# Reading a minibinder interface on a putative pre-16S rRNA nuclease

The starting design is a 72-residue helical minibinder lying across a mixed surface of helix, strand and loop. Its target is a putative pre-16S rRNA nuclease from Actinomycetota, possibly a single domain of the protein.

Target sequence: MIIQGSRLAIDYGDRRIGVAKSDNSRLIASPLMTLDDAQSLEQISFRIKEIAQANFVTVIYVGLPLHLSGSQGSSSDKARAFAGVLLQTMPEGISVRLLDERLTTTSALQDLRRTGQKSSKENIDQLAAVKILEFALEIERTSGELAGHEVR

Starting design: NRDDEVYKEFMRIVRKRVDAESNKEKRKWNRKLKRFLEKQGKRAEGYSPFLQLTIEIRMKQAERVDEIFAQQ

A model of the two together, with the target as the first chain:
Amino acid sequence: MIIQGSRLAIDYGDRRIGVAKSDNSRLIASPLMTLDDAQSLEQISFRIKEIAQANFVTVIYVGLPLHLSGSQGSSSDKARAFAGVLLQTMPEGISVRLLDERLTTTSALQDLRRTGQKSSKENIDQLAAVKILEFALEIERTSGELAGHEVR
Amino acid sequence: NRDDEVYKEFMRIVRKRVDAESNKEKRKWNRKLKRFLEKQGKRAEGYSPFLQLTIEIRMKQAERVDEIFAQQ
Repeated sequence: MIIQGSRLAIDYGDRRIGVAKSDNSRLIASPLMTLDDAQSLEQISFRIKEIAQANFVTVIYVGLPLHLSGSQGSSSDKARAFAGVLLQTMPEGISVRLLDERLTTTSALQDLRRTGQKSSKENIDQLAAVKILEFALEIERTSGELAGHEVR
Repeated sequence: NRDDEVYKEFMRIVRKRVDAESNKEKRKWNRKLKRFLEKQGKRAEGYSPFLQLTIEIRMKQAERVDEIFAQQ
């Protein structure tokens, strides 16, 4: 039986972190906020803990950015490191999972992230987080299992 | 500007929908969202590429939400 409660999804970036949340019945994914990375990973993780507790979250999905290169220190390494700090911060009952966001992003969204005006970047990040969350919720509904891979 | 006002109203509706306590209220706000997005979709060529994409994606999502409710 899949754990109840709501979900968060996070689009982790070097400069901005997009956050989306679900409703309590995991039917709806909705944009929530963008966090500025001027804070440390620990400070950001604490903010997410407060948000998660306030919204009765039981699973946090962290998107893994897609790149086919094998480059070291890639965006996926940074997302994994962030997910690790996040897990260390979360209380018992909130798990953290990494989710391949390759299937959540359209070419149009990728183009906007690359070329979009600075004033819309926060909203673009939140839309990206919504697509990650929607993908996770659909996997949960169709498979009966949590999406992605558990962070240990 | 006009894009900002449209996006603000979009956000107000989606926040009401996600925070609704009952499925009846979630369905009510989902219908309001669909009507809003349909109206804005008729005007979409005048909006920024981000708002155009938002309208497109969120309309499909709102239709999926209706499908899920119909299965209950």

The binder's first helix follows the target's strands and loop, with Met11 and Val14 against target Pro31, and Val18 reaching target Ile28 and its neighbours. Binder Asp19 pairs with target Lys21, and Lys26, on the second helix, with target Asp23. The third helix runs along the target's helical face, from binder Phe50 near target Leu112 to binder Ile68 near target Arg141.

Every structure here, and the effect of every swap, comes from prediction rather than measurement. Each step makes one swap in the parent, the best design up to that point.

## 1. Ala62Leu

Ala62Leu is a large step backward from the parent in predicted binding. Ala62, on the binder's third helix, has no lasting contact with the target, yet with leucine there the complex cannot be placed reliably. The contacts do not explain this, though a bigger side chain might crowd the binder's own fold.

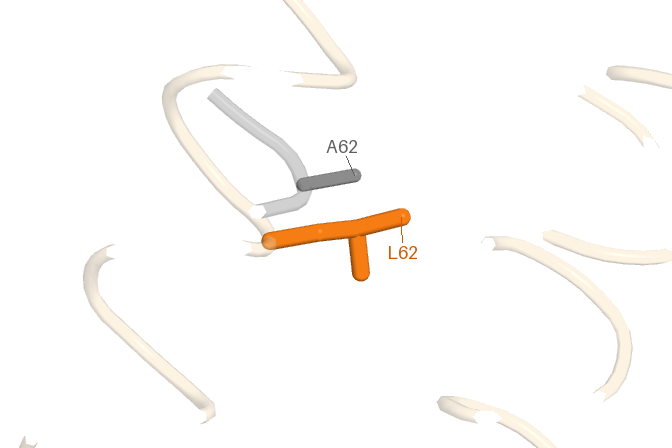
Ala62Leu, with no target residue near enough to draw; close-ups show the old side chain in gray, the new in orange and target residues in blue. In every panel, a dashed line is a polar contact in that particular model; a bond that most other predictions lack is treated as absent in the text.

## 2. Arg64Glu

Arg64Glu is expected to bind far worse than the parent. Arg64, on the third helix, forms a salt bridge with target Glu138 while sitting near the like charge of target Arg141. Glutamate could in principle trade one partner for the other, but the variant finds no dependable binding mode. I infer that the Glu138 pairing is worth more than relief from Arg141.

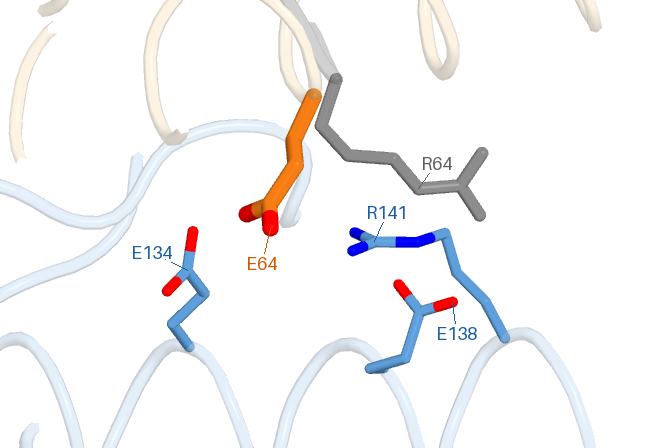
Arg64Glu laid onto the parent's pose, with target Glu134, Glu138 and Arg141.

## 3. Leu53Asn

Leu53Asn sharply weakens predicted binding. Leu53 projects from the third helix onto a hydrophobic patch of target Ala108, Leu109 and Leu112, and with asparagine the docking becomes uncertain. An amide is costly to bury without hydrogen-bond partners, so this patch probably needs a nonpolar side chain.

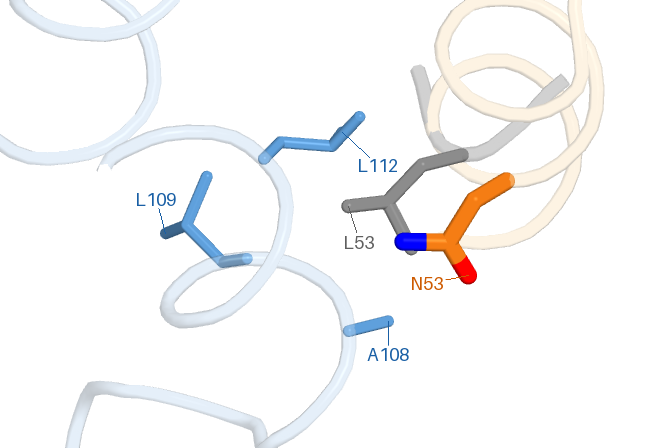
Leu53Asn laid onto the parent's pose, with target Ala108, Leu109 and Leu112.

## 4. Phe50Asn

For modelled binding, Phe50Asn is a major setback. One turn earlier on the same helix, the ring of Phe50 rests against target Leu112, Asn123, Ile124 and Leu127. The variant has no well-defined position on the target. Asparagine is much smaller and polar, and presumably cannot fill this largely greasy site.

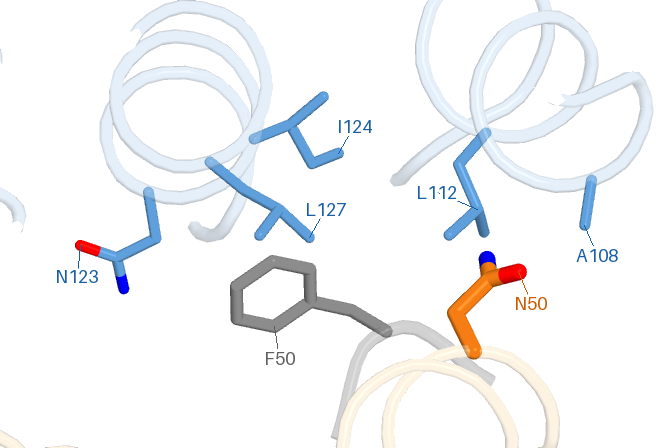
Phe50Asn laid onto the parent's pose, with target Ala108, Leu112, Asn123, Ile124 and Leu127.

## 5. Phe69Arg

Phe69Arg comes out far below the parent in the prediction. Near the end of the third helix, Phe69 covers Leu27 in the target's loop, and with arginine no convincing complex emerges. A flexible, charged side chain is probably a poor cover for leucine, although the ring may also support the binder's fold.

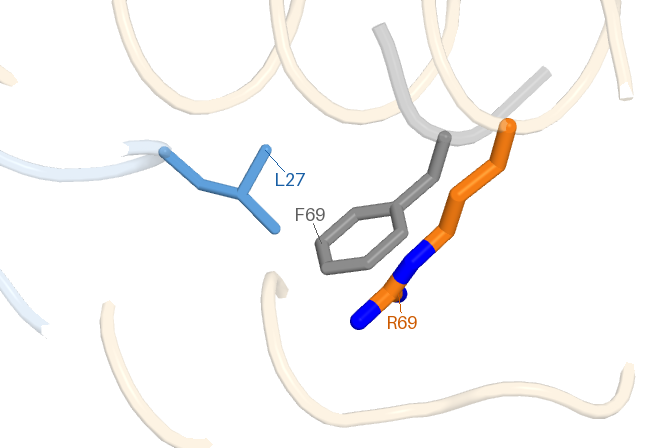
Phe69Arg beside target Leu27.

## 6. Leu53Ile

Leu53Ile strengthens predicted binding, and the variant becomes the parent. Where leucine meets target Ala108, Leu109 and Leu112, isoleucine meets Asp111 and Leu112, and the whole binder shifts. On the first helix, Tyr7 gains a hydrogen bond to target Gln126, while Phe10 reaches target Pro31 and Met11 reaches target Leu32. Binder Val18 lets go of target Ser22, and binder Gln61 of target Glu134.

Unlike asparagine, isoleucine keeps the position hydrophobic. Its branching close to the backbone may favor a different seating, so the gain need not be local.

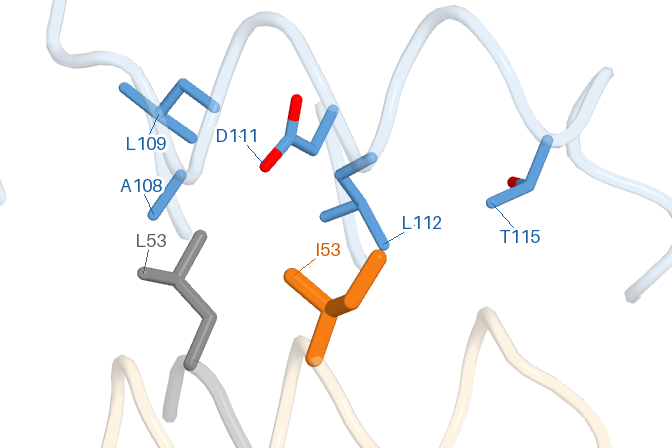
Leu53Ile with target Ala108, Leu109, Asp111, Leu112 and Thr115.

## 7. Val65Ile

Val65Ile is neither a gain nor a loss in computed binding, so valine stays. Both side chains reach from the third helix to Ile28 in the target's loop. The extra carbon appears to fit, but finds no new partner.

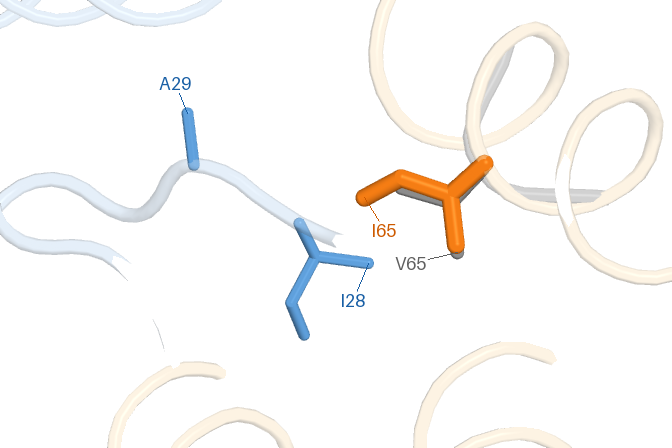
Val65Ile with target Ile28 and Ala29.

## 8. Pro49Leu

Pro49Leu is predicted to bind much less well than the parent. Neither residue holds a persistent target contact from this spot at the start of the third helix. The changes lie elsewhere: binder Met11, Phe50 and Thr54 lose target Leu32, Gln117 and Leu127 respectively, while binder Gln61 and Phe69 pick up target Glu134 and Leu27. Proline restricts the backbone and suits a helix's first turn, so it may help position the neighbouring Phe50.

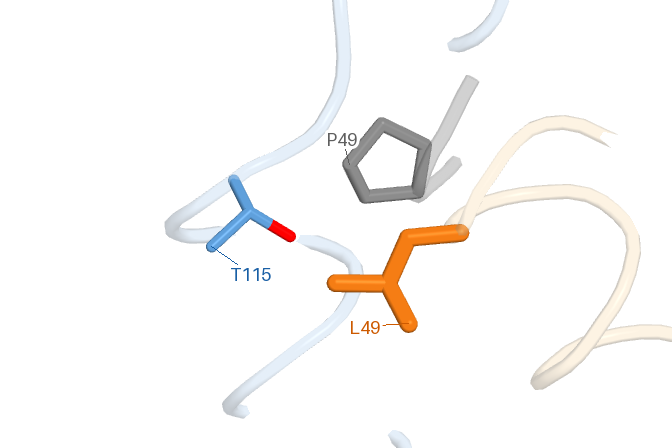
Pro49Leu near target Thr115.

## 9. Ile57Met

Ile57Met strengthens modelled binding and joins Ile53 in the new parent. In the middle of the third helix, isoleucine touches target Ala108 and Leu127, whereas methionine keeps Leu127 and extends to Lys131. Its long, flexible side chain plausibly suits the hydrocarbon stem of that lysine.

The binder shifts again. Its Phe50 gains target Leu127, its Arg58 forms a salt bridge with target Glu134, and its Val18 recovers target Ser22. The contacts that Tyr7, Phe10 and Met11 acquired in step 6 disappear, so they are evidently dispensable in this arrangement.

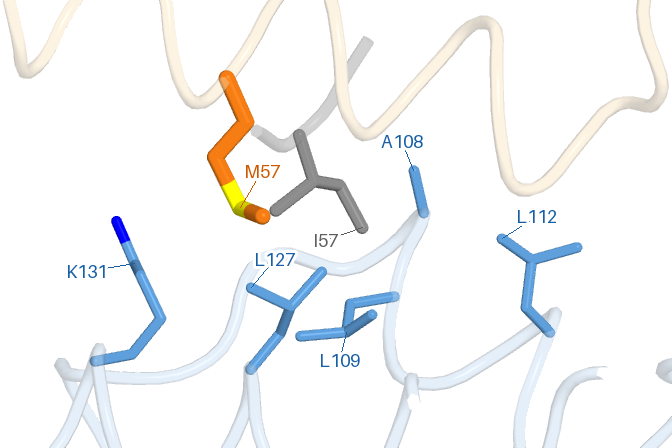
Ile57Met with target Ala108, Leu109, Leu112, Leu127 and Lys131.

## 10. Ile68Val

In predicted affinity, Ile68Val falls a long way behind the parent. Ile68, late in the third helix, leans on target Arg141. The shorter valine touches target Leu27 instead, and binder Gln61 loses its contact with target Glu134. Reaching Arg141 may help hold this end of the helix in place.

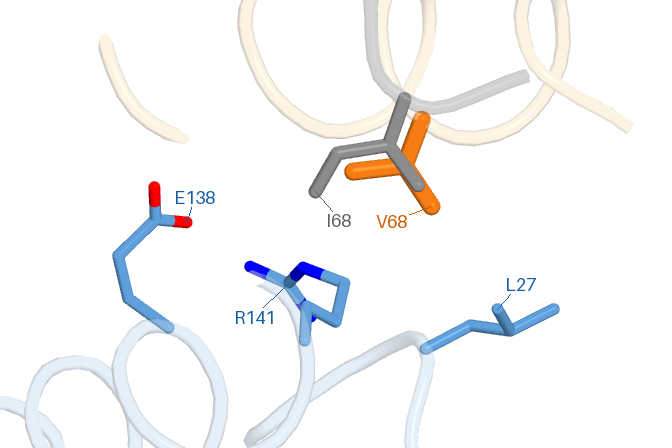
Ile68Val with target Leu27, Glu138 and Arg141.

## 11. Gln61Arg

Gln61Arg is expected to bind far more poorly than the parent. Gln61, on the third helix, lies against target Glu134, so arginine might seem a natural partner, yet the variant cannot be docked with any certainty. Binder Arg58 already pairs with that glutamate and Arg64 is a turn away, so another long cation may bring crowding and repulsion.

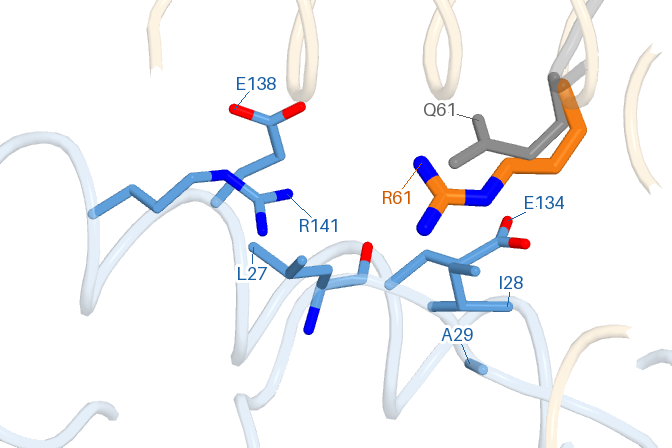
Gln61Arg laid onto the parent's pose, with target Leu27, Ile28, Ala29, Glu134, Glu138 and Arg141.

## 12. Pro49Leu

Made in the parent that carries Met57, Pro49Leu greatly weakens computed binding. Here the proline just grazes target Leu112, and with leucine the binder has no settled place on the target. So light a contact hardly accounts for the loss. Together with step 8, this suggests a role in shaping the backbone.

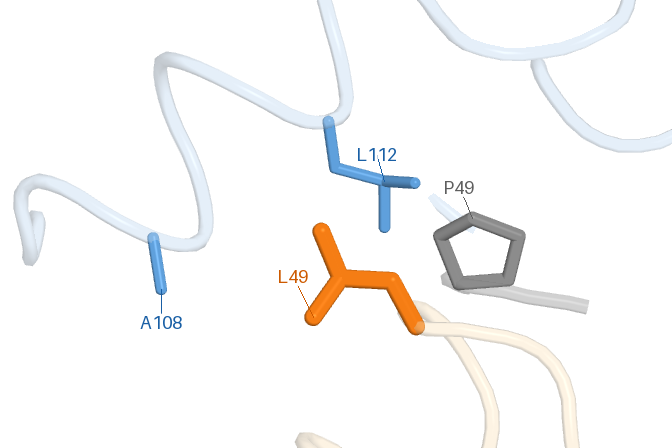
Pro49Leu with target Ala108 and Leu112.

## 13. Val14Leu

Val14Leu is a steep drop from the parent in predicted binding. Val14, on the first helix, sits against Pro31 in a target strand, and leucine leaves the complex poorly defined. Both are hydrophobic, so shape is the likely problem: the longer side chain may hold the helix away from the target.

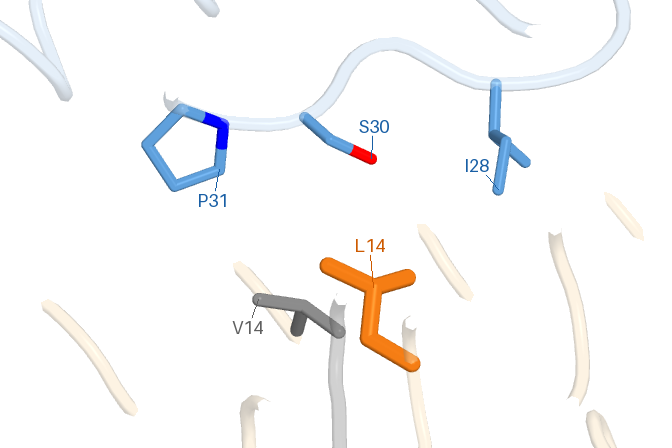
Val14Leu with target Ile28, Ser30 and Pro31.

## 14. Arg58Tyr

Arg58Tyr is predicted to bind about as well as the parent, which keeps its arginine. The salt bridge from the third helix to target Glu134 goes, and the tyrosine instead lies against target Pro31, Leu127 and Val130. Binder Gln61 gains hydrogen bonds to target Glu134 and the backbone of Ala29, and binder Lys26 gains one to target Asn24. Binder Phe50 and Thr54, however, lose target Leu127. The new contacts seem roughly to repay those lost.

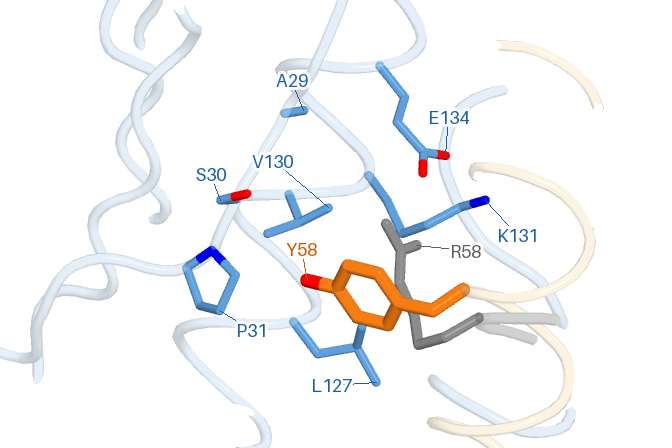
Arg58Tyr with target Ala29, Ser30, Pro31, Leu127, Val130, Lys131 and Glu134.

## 15. Asp3Glu

Asp3Glu weakens modelled binding, and the parent stands. Neither acid, at the start of the first helix, engages the target consistently. Nearby, binder Asp4 forms a salt bridge with target Lys121, and Tyr7 leaves target Asn123 to touch that lysine and hydrogen-bond to its backbone. Binder Val18 and Phe50 lose target Ser22 and Ser120. The rearrangement seems a poor trade, though the contacts do not show why one extra carbon causes it.

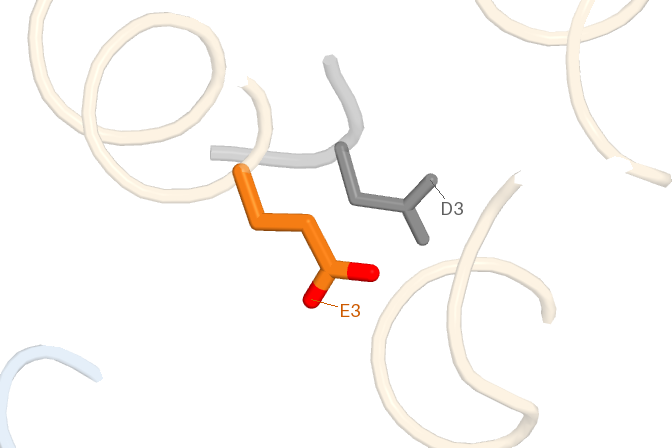
Arg58's distant neighbour Asp3 swapped to glutamate (Asp3Glu), with no target residue near enough to draw.

## 16. Arg58Lys

Arg58Lys is a large step down from the parent in expected binding. Lysine preserves the salt bridge to target Glu134, and binder Gln61 even gains a hydrogen bond to the backbone of target Ala29, so the contacts leave the loss unexplained. Since uncharged tyrosine is tolerated here, the position may need a broad, flat group, which arginine and tyrosine have and lysine lacks.

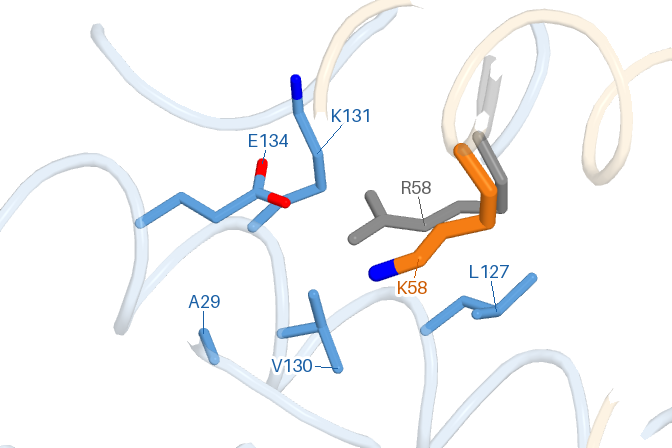
Arg58Lys with target Ala29, Leu127, Val130, Lys131 and Glu134.

## What this target wants

The best design is the one from step 9, carrying Leu53Ile and Ile57Met. It is predicted to bind better than the starting design, with a confidently modelled interface.

Final design: NRDDEVYKEFMRIVRKRVDAESNKEKRKWNRKLKRFLEKQGKRAEGYSPFLQITIEMRMKQAERVDEIFAQQ

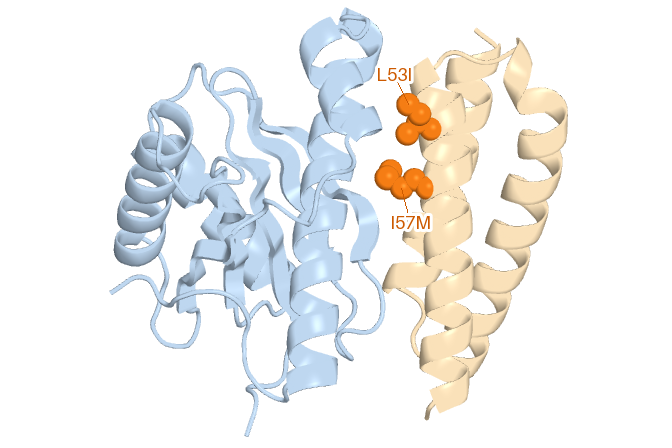
The final complex, with the target in pale blue, the binder in pale orange and the side chains that differ from the start as orange spheres.

The predictions favor a hydrophobic stripe on the binder's third helix. Phe50 supplies a large ring against target Leu112, Ile124 and Leu127, Ile53 a branched side chain against target Ala108 and Leu112, and Met57 the reach to target Leu127 and Lys131. Further along, they favor Ile68 against target Arg141 and Phe69 over target Leu27, with either valine or isoleucine at 65 against target Ile28.

Facing the target's Glu134 and Glu138, the preferred binder residues are Gln61 and Arg64, with arginine or tyrosine at 58. On the first helix, compact Val14 suits target Pro31. Binder Val18 and the salt bridges from Asp19 and Lys26 are present in both the starting and final models, but those positions are untested.

The predictions argue against polar replacements at binder positions 50, 53 and 69, charge reversal at 64, arginine at 61 and lysine at 58. They also disfavor lengthening Val14 or shortening Ile68. Even with little or no target contact, Asp3, Pro49 and Ala62 are favored over the replacements tried.